User: Here is the target, a bacterial helix-hairpin-helix domain-containing protein: MAGGHLILFGIPVDINSASLEDLTALSGIGRKKARQIINYRESSGGFKSVEDLEKVSGIGRKTLDKIASYLTI

And here is the starting nanobody: QVQLVESGGGLVQPGGSLRLSCAASGSSSSTGIMGWYRQAPGKQRELVAHILGFGITNYADSVKGRFTISRDNAKNTVYLQMNSLKPEDTAVYYCNEKYRPRDSDGRYDSNNEESWGQGTQVTVSS

Here is the predicted structure of the unmutated complex.
Amino acid sequence: MAGGHLILFGIPVDINSASLEDLTALSGIGRKKARQIINYRESSGGFKSVEDLEKVSGIGRKTLDKIASYLTI
Amino acid sequence: QVQLVESGGGLVQPGGSLRLSCAASGSSSSTGIMGWYRQAPGKQRELVAHILGFGITNYADSVKGRFTISRDNAKNTVYLQMNSLKPEDTAVYYCNEKYRPRDSDGRYDSNNEESWGQGTQVTVSS
């Protein structure tokens, strides 16, 4: 199941492979932040942990706290 | 560790109603996925409904329009209002929570965790 619908079915969003649409379904993640996540994983070789999302420009502790339970790697 | 305690099950006639409750302790329910699953004898456990911390809900097709899930974040409690009950709704209903715990240093280095309640029997008898 894909295309921005994963979170509606309680399926964790894999931050290393998720589409732009799946990322924008996360609370506080708009298209700009979703693109920054994709850019980071491509340039860095992927996320090693959910905590690494905080390294992405525009994603801080507050945002991470809101979405961490809906993510996987 | 999250502990989940279900209540509200029982015996009801077809067309009747029941309200299930699930109280969670030891977690932040505002950030997790809480929900209800059910298992009838000889069948696999199936999703009934779940609710996310930001209020998004999802229902199995077989219960849409009859069941309503809600949560009270102040009490860390999720509810399942079951209306228009049918014999095929007979099952043990389990509360479930999926969440990612914070480590002692406040980081999210641990894997997601899943907790289950002990279950509450719902019987719809004609």

How does it sit on the target?

Reply: Every structure and verdict here is computed, with binding judged from predicted interfaces rather than measured. Numbering runs sequentially along each chain, not by an antibody scheme.

The nanobody's CDR1 and CDR2 gather around target Tyr70 and the stretch from Ile7 to Gly10. CDR3 reaches target Glu51 and the region from Leu64 to Leu71.

User: What does the mutation I33W do in the first round?

Reply: Binder Ile33, in CDR1, rests against target Gly10 and Tyr70. Tryptophan is predicted to stabilize the complex and is kept. It covers target Ile7, Gly10, Ile11, Pro12 and Tyr70 and hydrogen-bonds to the Ile7 backbone. Its broad ring probably fills a largely nonpolar patch that isoleucine only partly reaches.

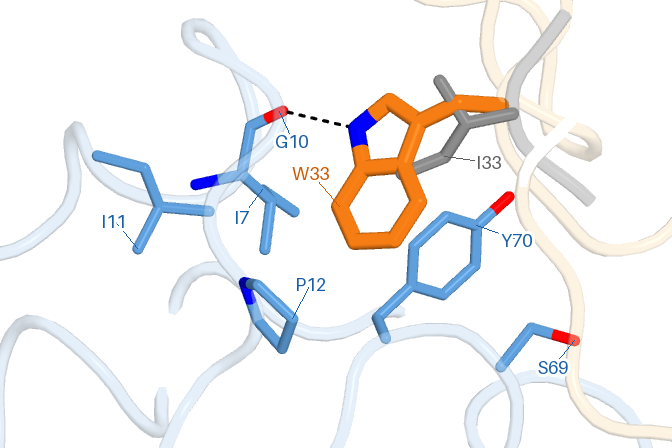
I33W beside target Ile7, Gly10, Ile11, Pro12 and Tyr70, with the old side chain gray, the new orange and target residues blue. These views use one predicted model apiece and draw its polar contacts as dashes; some don't hold up in repeat predictions, and the text doesn't count them.

User: What about R100F with R102H?

Reply: In CDR3, Arg100 lies against target Val50, Ala68 and Ser69 and hydrogen-bonds to the Ala68 and Leu71 backbones, while Arg102 forms a salt bridge with target Asp65. The pair ranks far lower than the best design so far, with no reliable binding pose. Losing either arginine's polar bonds could be responsible.

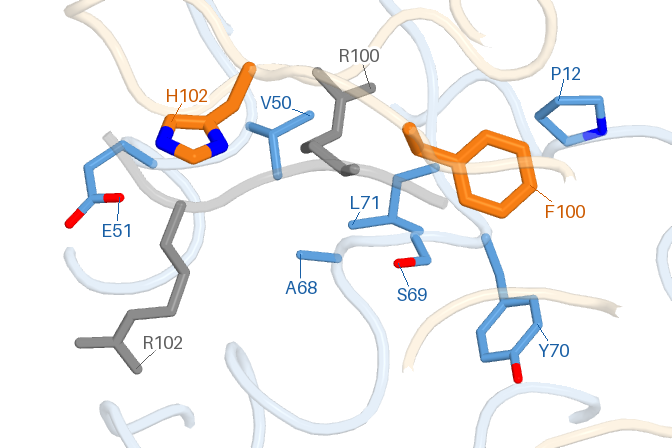
R100F and R102H overlaid on the earlier pose, near target Val50, Ala68, Ser69 and Leu71.

User: And R102H with N58I?

Reply: Arg102 has that salt bridge, and Asn58 in CDR2 touches target Leu8 and hydrogen-bonds to its backbone. Computed binding goes down. Ile58 keeps only the packing, His102 has no lasting contact, and binder Arg107 loses its salt bridge to target Glu51. The lost polar links probably matter, though neither mutation is isolated.

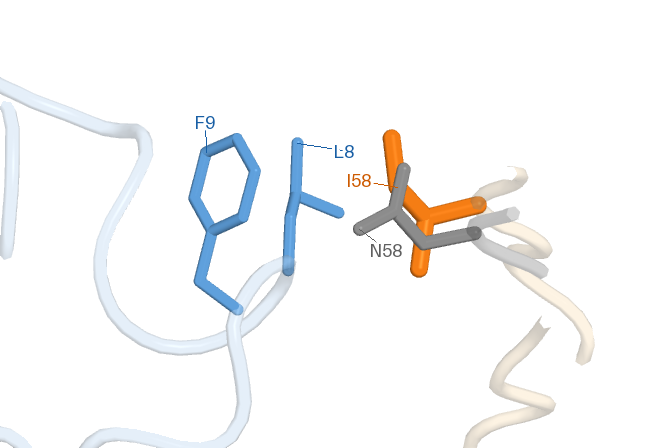
N58I beside target Leu8 and Phe9.

User: What happens with F54G?

Reply: Phe54 in CDR2 leans on target Ile7, Ser27 and Tyr70. This variant ranks lower. Glycine makes no consistent contact, and Trp33 loses its hydrogen bond to target Ile7, suggesting that the ring both covers surface and steadies its neighbors.

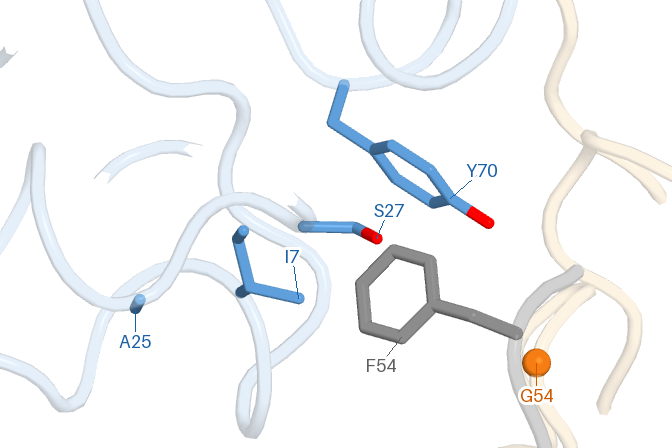
F54G near target Ile7, Ala25, Ser27 and Tyr70.

User: How about W33I with N112P?

Reply: Trp33 spans its nonpolar patch, and Asn112 in CDR3 hydrogen-bonds to the backbones of target Ser69 and Leu71. The pair is predicted to destabilize the complex. Ile33 reaches only target Tyr70, and proline, unable to donate a hydrogen bond, just grazes Leu71. Undoing the first round probably accounts for some of the loss.

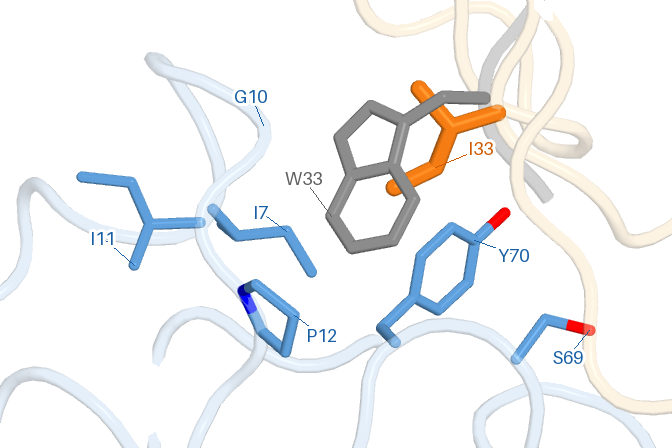
W33I among target Ile7, Gly10, Ile11, Pro12 and Tyr70.

User: What of G53V with Y108W?

Reply: Gly53 in CDR2 bonds to target Tyr70 through its backbone. Tyr108 in CDR3 sits against target Leu64, Asp65 and Ala68, with hydrogen bonds to Asp65 and, through its backbone, Glu51. Computed binding goes down sharply, leaving no dependable pose. Tryptophan lacks tyrosine's hydroxyl and may fit poorly, but valine could also contribute.

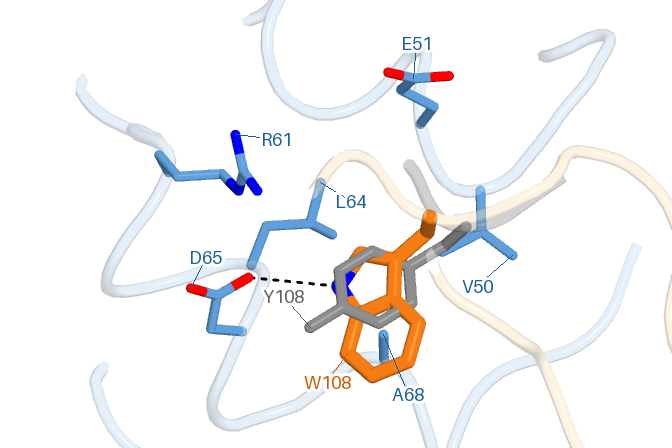
Y108W near target Glu51, Leu64, Asp65 and Ala68.

User: And G32I with R107H?

Reply: The backbone of Gly32 in CDR1 hydrogen-bonds to target Tyr70, and Arg107 in CDR3 pairs with target Glu51. The variant ranks far lower and cannot be placed confidently. Isoleucine may crowd CDR1, while the shorter, mostly neutral histidine is an unlikely substitute in a salt bridge.

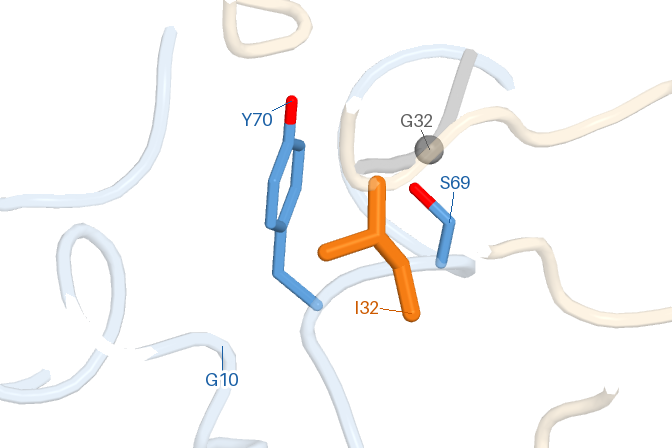
G32I near target Gly10, Ser69 and Tyr70.

User: What do L52T and Y99R do together?

Reply: Leu52 in CDR2 contacts target Ile7 and Tyr70, while Tyr99 in CDR3 only brushes target Ser69. Computed binding goes up, and both mutations carry forward. Thr52 keeps just the Tyr70 contact, Arg99 remains peripheral, and binder Ile56 now meets target Leu8. Smaller threonine may let CDR2 settle, though the credit cannot be divided.

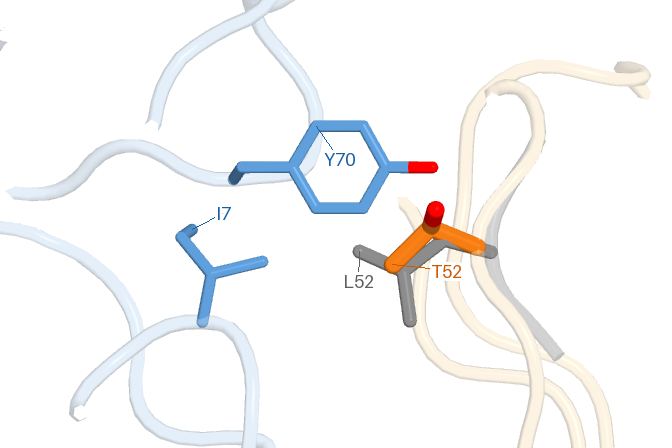
L52T beside target Ile7 and Tyr70.

User: Does D109R make a difference?

Reply: Asp109 in CDR3 hardly touches target Glu51. The ranking is essentially unchanged, and the mutation is not kept. Arginine finds no stable partner, so an opposite charge nearby seems insufficient by itself.

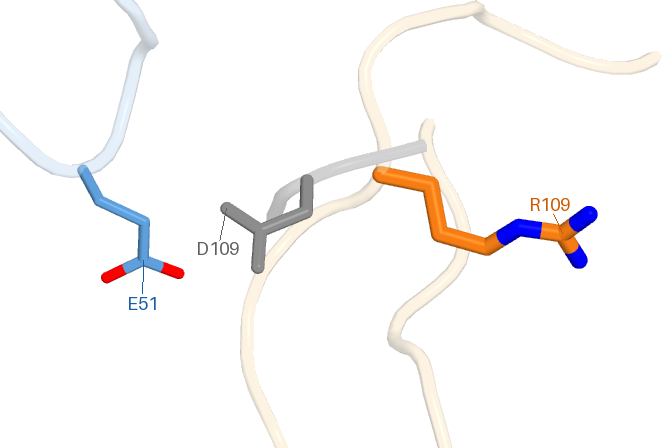
D109R near target Glu51.

User: What about G53F with R107T?

Reply: Gly53 has its backbone bond to target Tyr70, and Arg107 its salt bridge to Glu51. The pair is predicted to destabilize the complex greatly, and no trustworthy pose emerges. Phenylalanine may be too bulky here, and threonine cannot supply the charge, so either could be the cause.

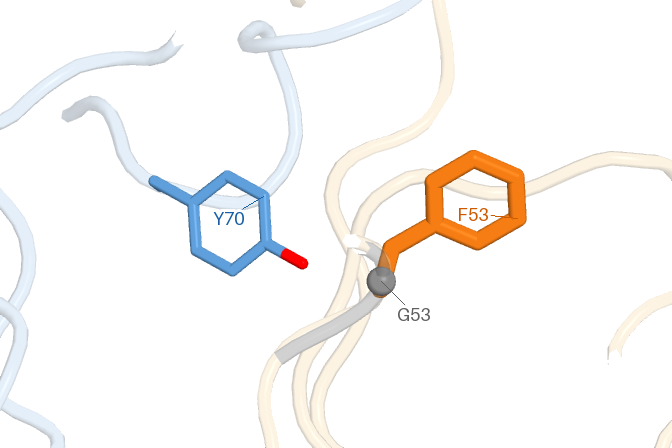
G53F overlaid on the earlier pose, beside target Tyr70.

User: And W33S alone?

Reply: Trp33 covers target Ile7, Gly10 to Pro12, and Tyr70. With serine, computed binding goes down steeply and the pose becomes uncertain. A small polar side chain presumably leaves that patch uncovered.

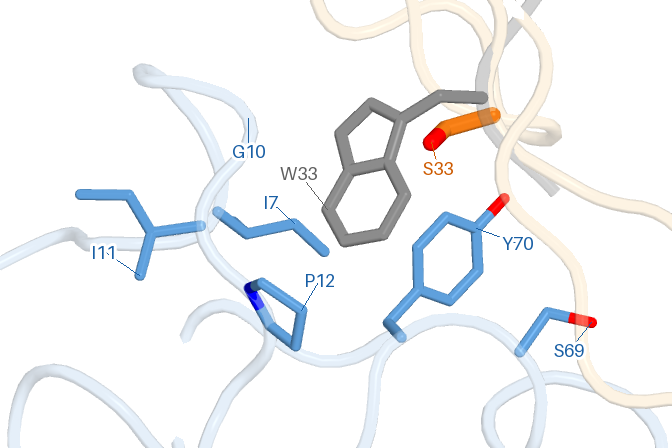
W33S among target Ile7, Gly10, Ile11, Pro12 and Tyr70.

User: How does F54W fare?

Reply: Phe54 lies on target Ile7, Ser27 and Tyr70. Tryptophan ranks higher and joins the best design so far. It contacts target Leu26, Ser27 and Tyr70, although the binder loses the Asn58 hydrogen bond and Arg107 salt bridge. Together with the glycine result, this suggests the site rewards a large aromatic surface.

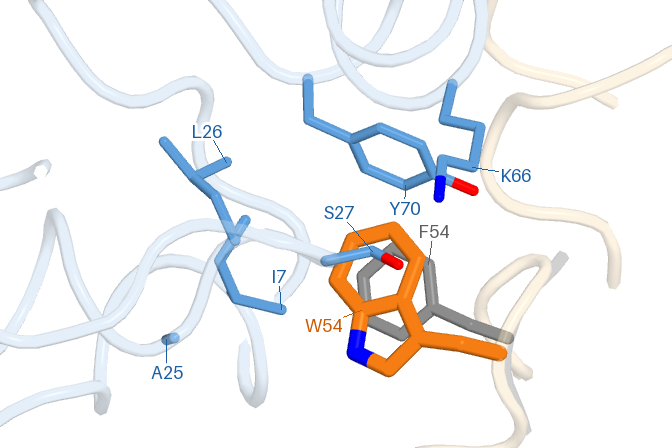
F54W near target Ile7, Leu26, Ser27 and Tyr70.

User: What does G32A do?

Reply: Gly32 meets target Tyr70 through a backbone hydrogen bond. Adding just a methyl group ranks far lower. That bond survives, but Trp33 loses its bond to target Ile7. The contacts hardly explain so large a drop; the loop may need glycine's small size or backbone freedom.

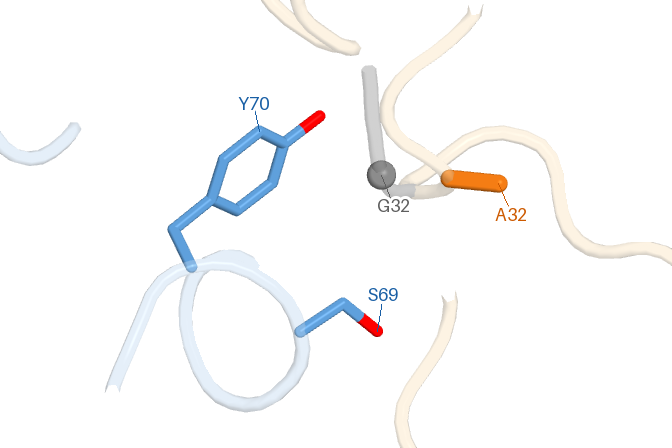
G32A beside target Ser69 and Tyr70.

User: And G53V with R99Y?

Reply: Gly53 offers target Tyr70 only its backbone, and Arg99 skims target Ser69. This pair is predicted to stabilize the complex, so both stay. Val53 keeps the backbone bond and adds packing against Tyr70, the restored Tyr99 stays marginal, and Asn58 regains its bond to target Leu8.

The added packing is a plausible reason, though valine is not isolated. Its being tolerated here points toward Y108W as the problem in round six, albeit in a different background.

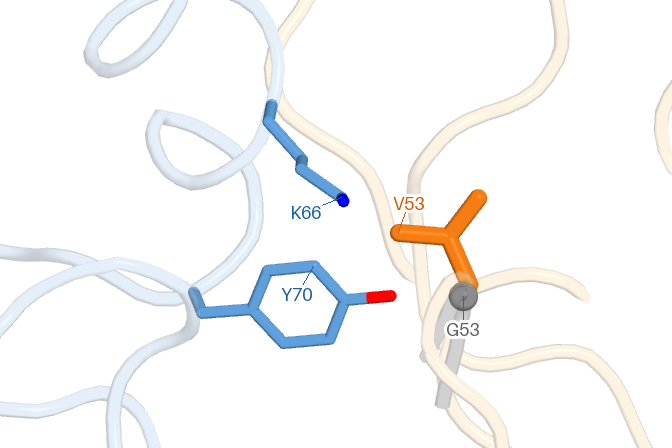
G53V near target Lys66 and Tyr70.

User: What about W33S with N58M?

Reply: Trp33 holds its patch, now also bonding to target Tyr70 through its backbone, and Asn58 bonds to target Leu8. Computed binding goes down heavily, with no convincing pose. Serine alone did that earlier, so this says little about methionine.

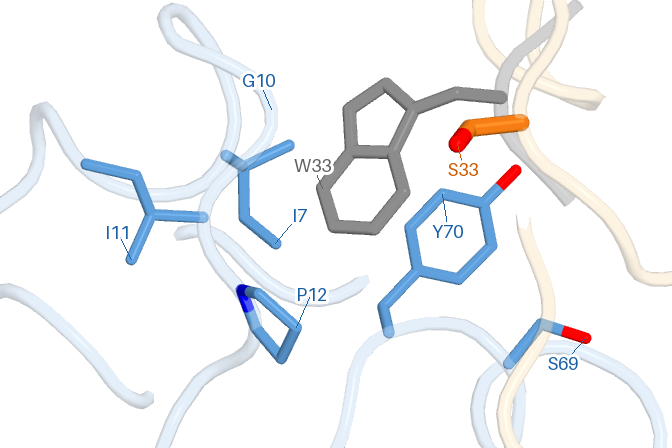
W33S overlaid on the earlier pose, among target Ile7, Gly10, Ile11, Pro12 and Tyr70.

User: And W33E with E113G?

Reply: Trp33 has those same contacts, while Glu113 in CDR3 has no regular target partner. The variant ranks much lower and lacks a credible pose. A charge on the nonpolar patch is the likelier cause, though glycine might also loosen CDR3.

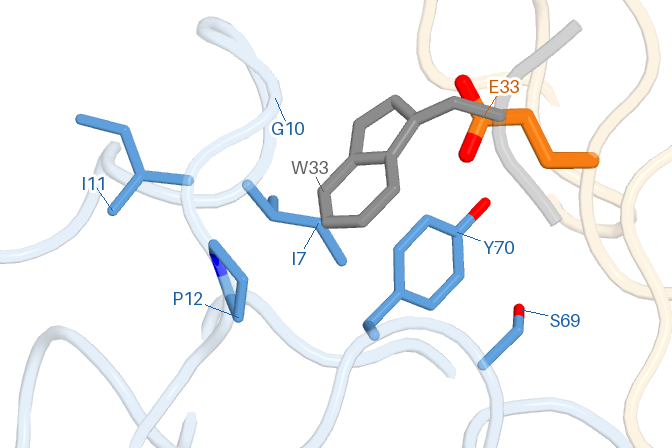
W33E among target Ile7, Gly10, Ile11, Pro12 and Tyr70.

User: What happens with R100I?

Reply: Arg100 contacts target Val50, Ala68 and Ser69 and bonds to the Ala68 and Leu71 backbones. Isoleucine is predicted to destabilize the complex severely. It touches only Val50, the nanobody shifts, and binder Thr31 and Gly32 lose their bonds to target Tyr70. Arginine's reach and hydrogen-bond donors appear to fix the whole pose.

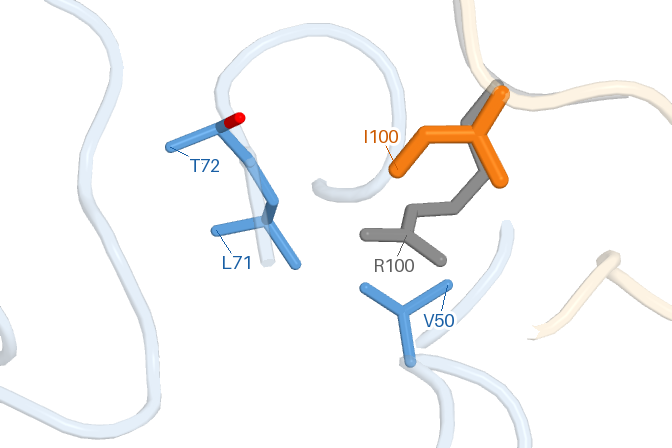
R100I near target Val50, Leu71 and Thr72, with the old binder laid onto the new pose.

User: How about W33I with R100D?

Reply: Trp33 covers the patch around target Gly10, and Arg100 grips the backbone around target Ala68. Computed binding goes down drastically, with no well-defined pose. Isoleucine probably covers less, and short, negative aspartate is poorly suited to backbone carbonyl oxygens.

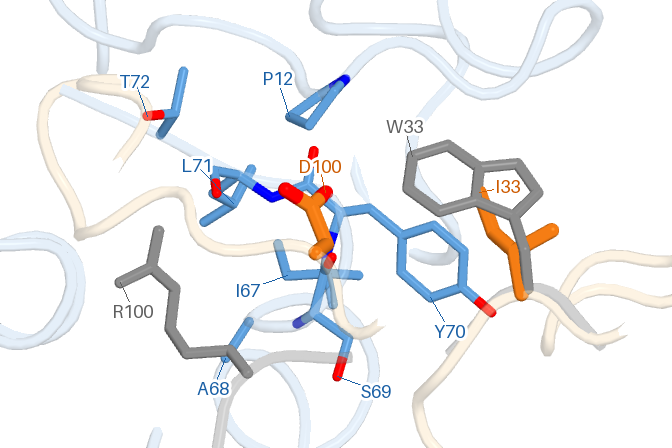
R100D and W33I overlaid on the earlier pose, near target Pro12, Ala68, Ser69, Tyr70 and Leu71.

User: And T52I?

Reply: Thr52 rests on target Tyr70. Isoleucine ranks far lower, despite touching both Tyr70 and Ile7, as leucine did. Trp54 picks up target Lys66 and Ile67, and Asn112 loses its bond to target Ser69. Extra bulk may displace the neighbors, but the contacts do not clearly account for the size of the loss.

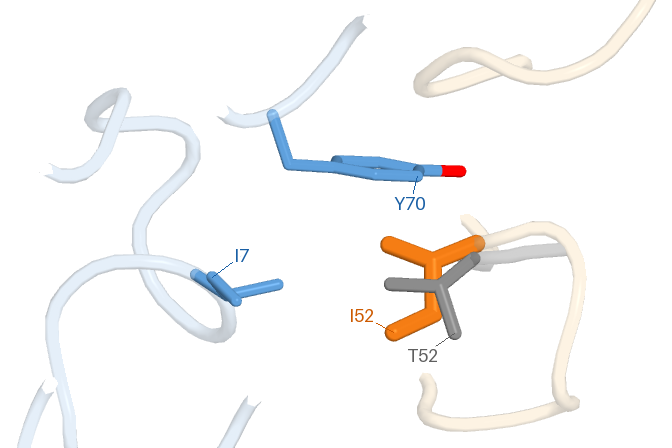
T52I beside target Ile7 and Tyr70.

User: Which design is best overall?

Reply: The one from round fourteen, carrying I33W, L52T, G53V and F54W. It ranks far higher than the start and has a confidently predicted interface.

Its sequence is: QVQLVESGGGLVQPGGSLRLSCAASGSSSSTGWMGWYRQAPGKQRELVAHITVWGITNYADSVKGRFTISRDNAKNTVYLQMNSLKPEDTAVYYCNEKYRPRDSDGRYDSNNEESWGQGTQVTVSS

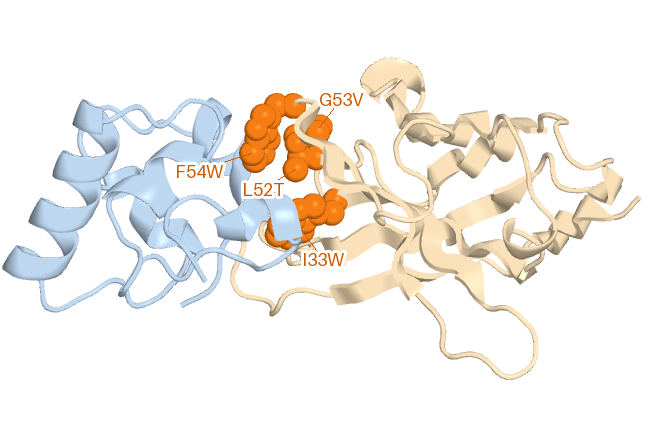
The whole final complex, with the target pale blue, the binder pale orange and side chains that differ from the start as orange spheres.

User: So what does this target want from a binder?

Reply: The predictions favor surrounding target Tyr70 with CDR1 and CDR2. Binder Trp33 covers the patch from target Ile7 to Pro12, and Trp54 reaches Leu26 and Ser27. Nearby, they prefer glycine at 32, small threonine at 52 and, less certainly, valine at 53.

In CDR3, they favor Arg100 for bonding to the target backbone. Evidence from paired mutations also supports keeping Arg102 and Tyr108 against target Asp65, Arg107 against Glu51, and the backbone-binding asparagines at binder positions 58 and 112.

They disfavor small or charged residues at 33, removing the ring at 54, adding bulk at 32 or 52, and replacing Arg100.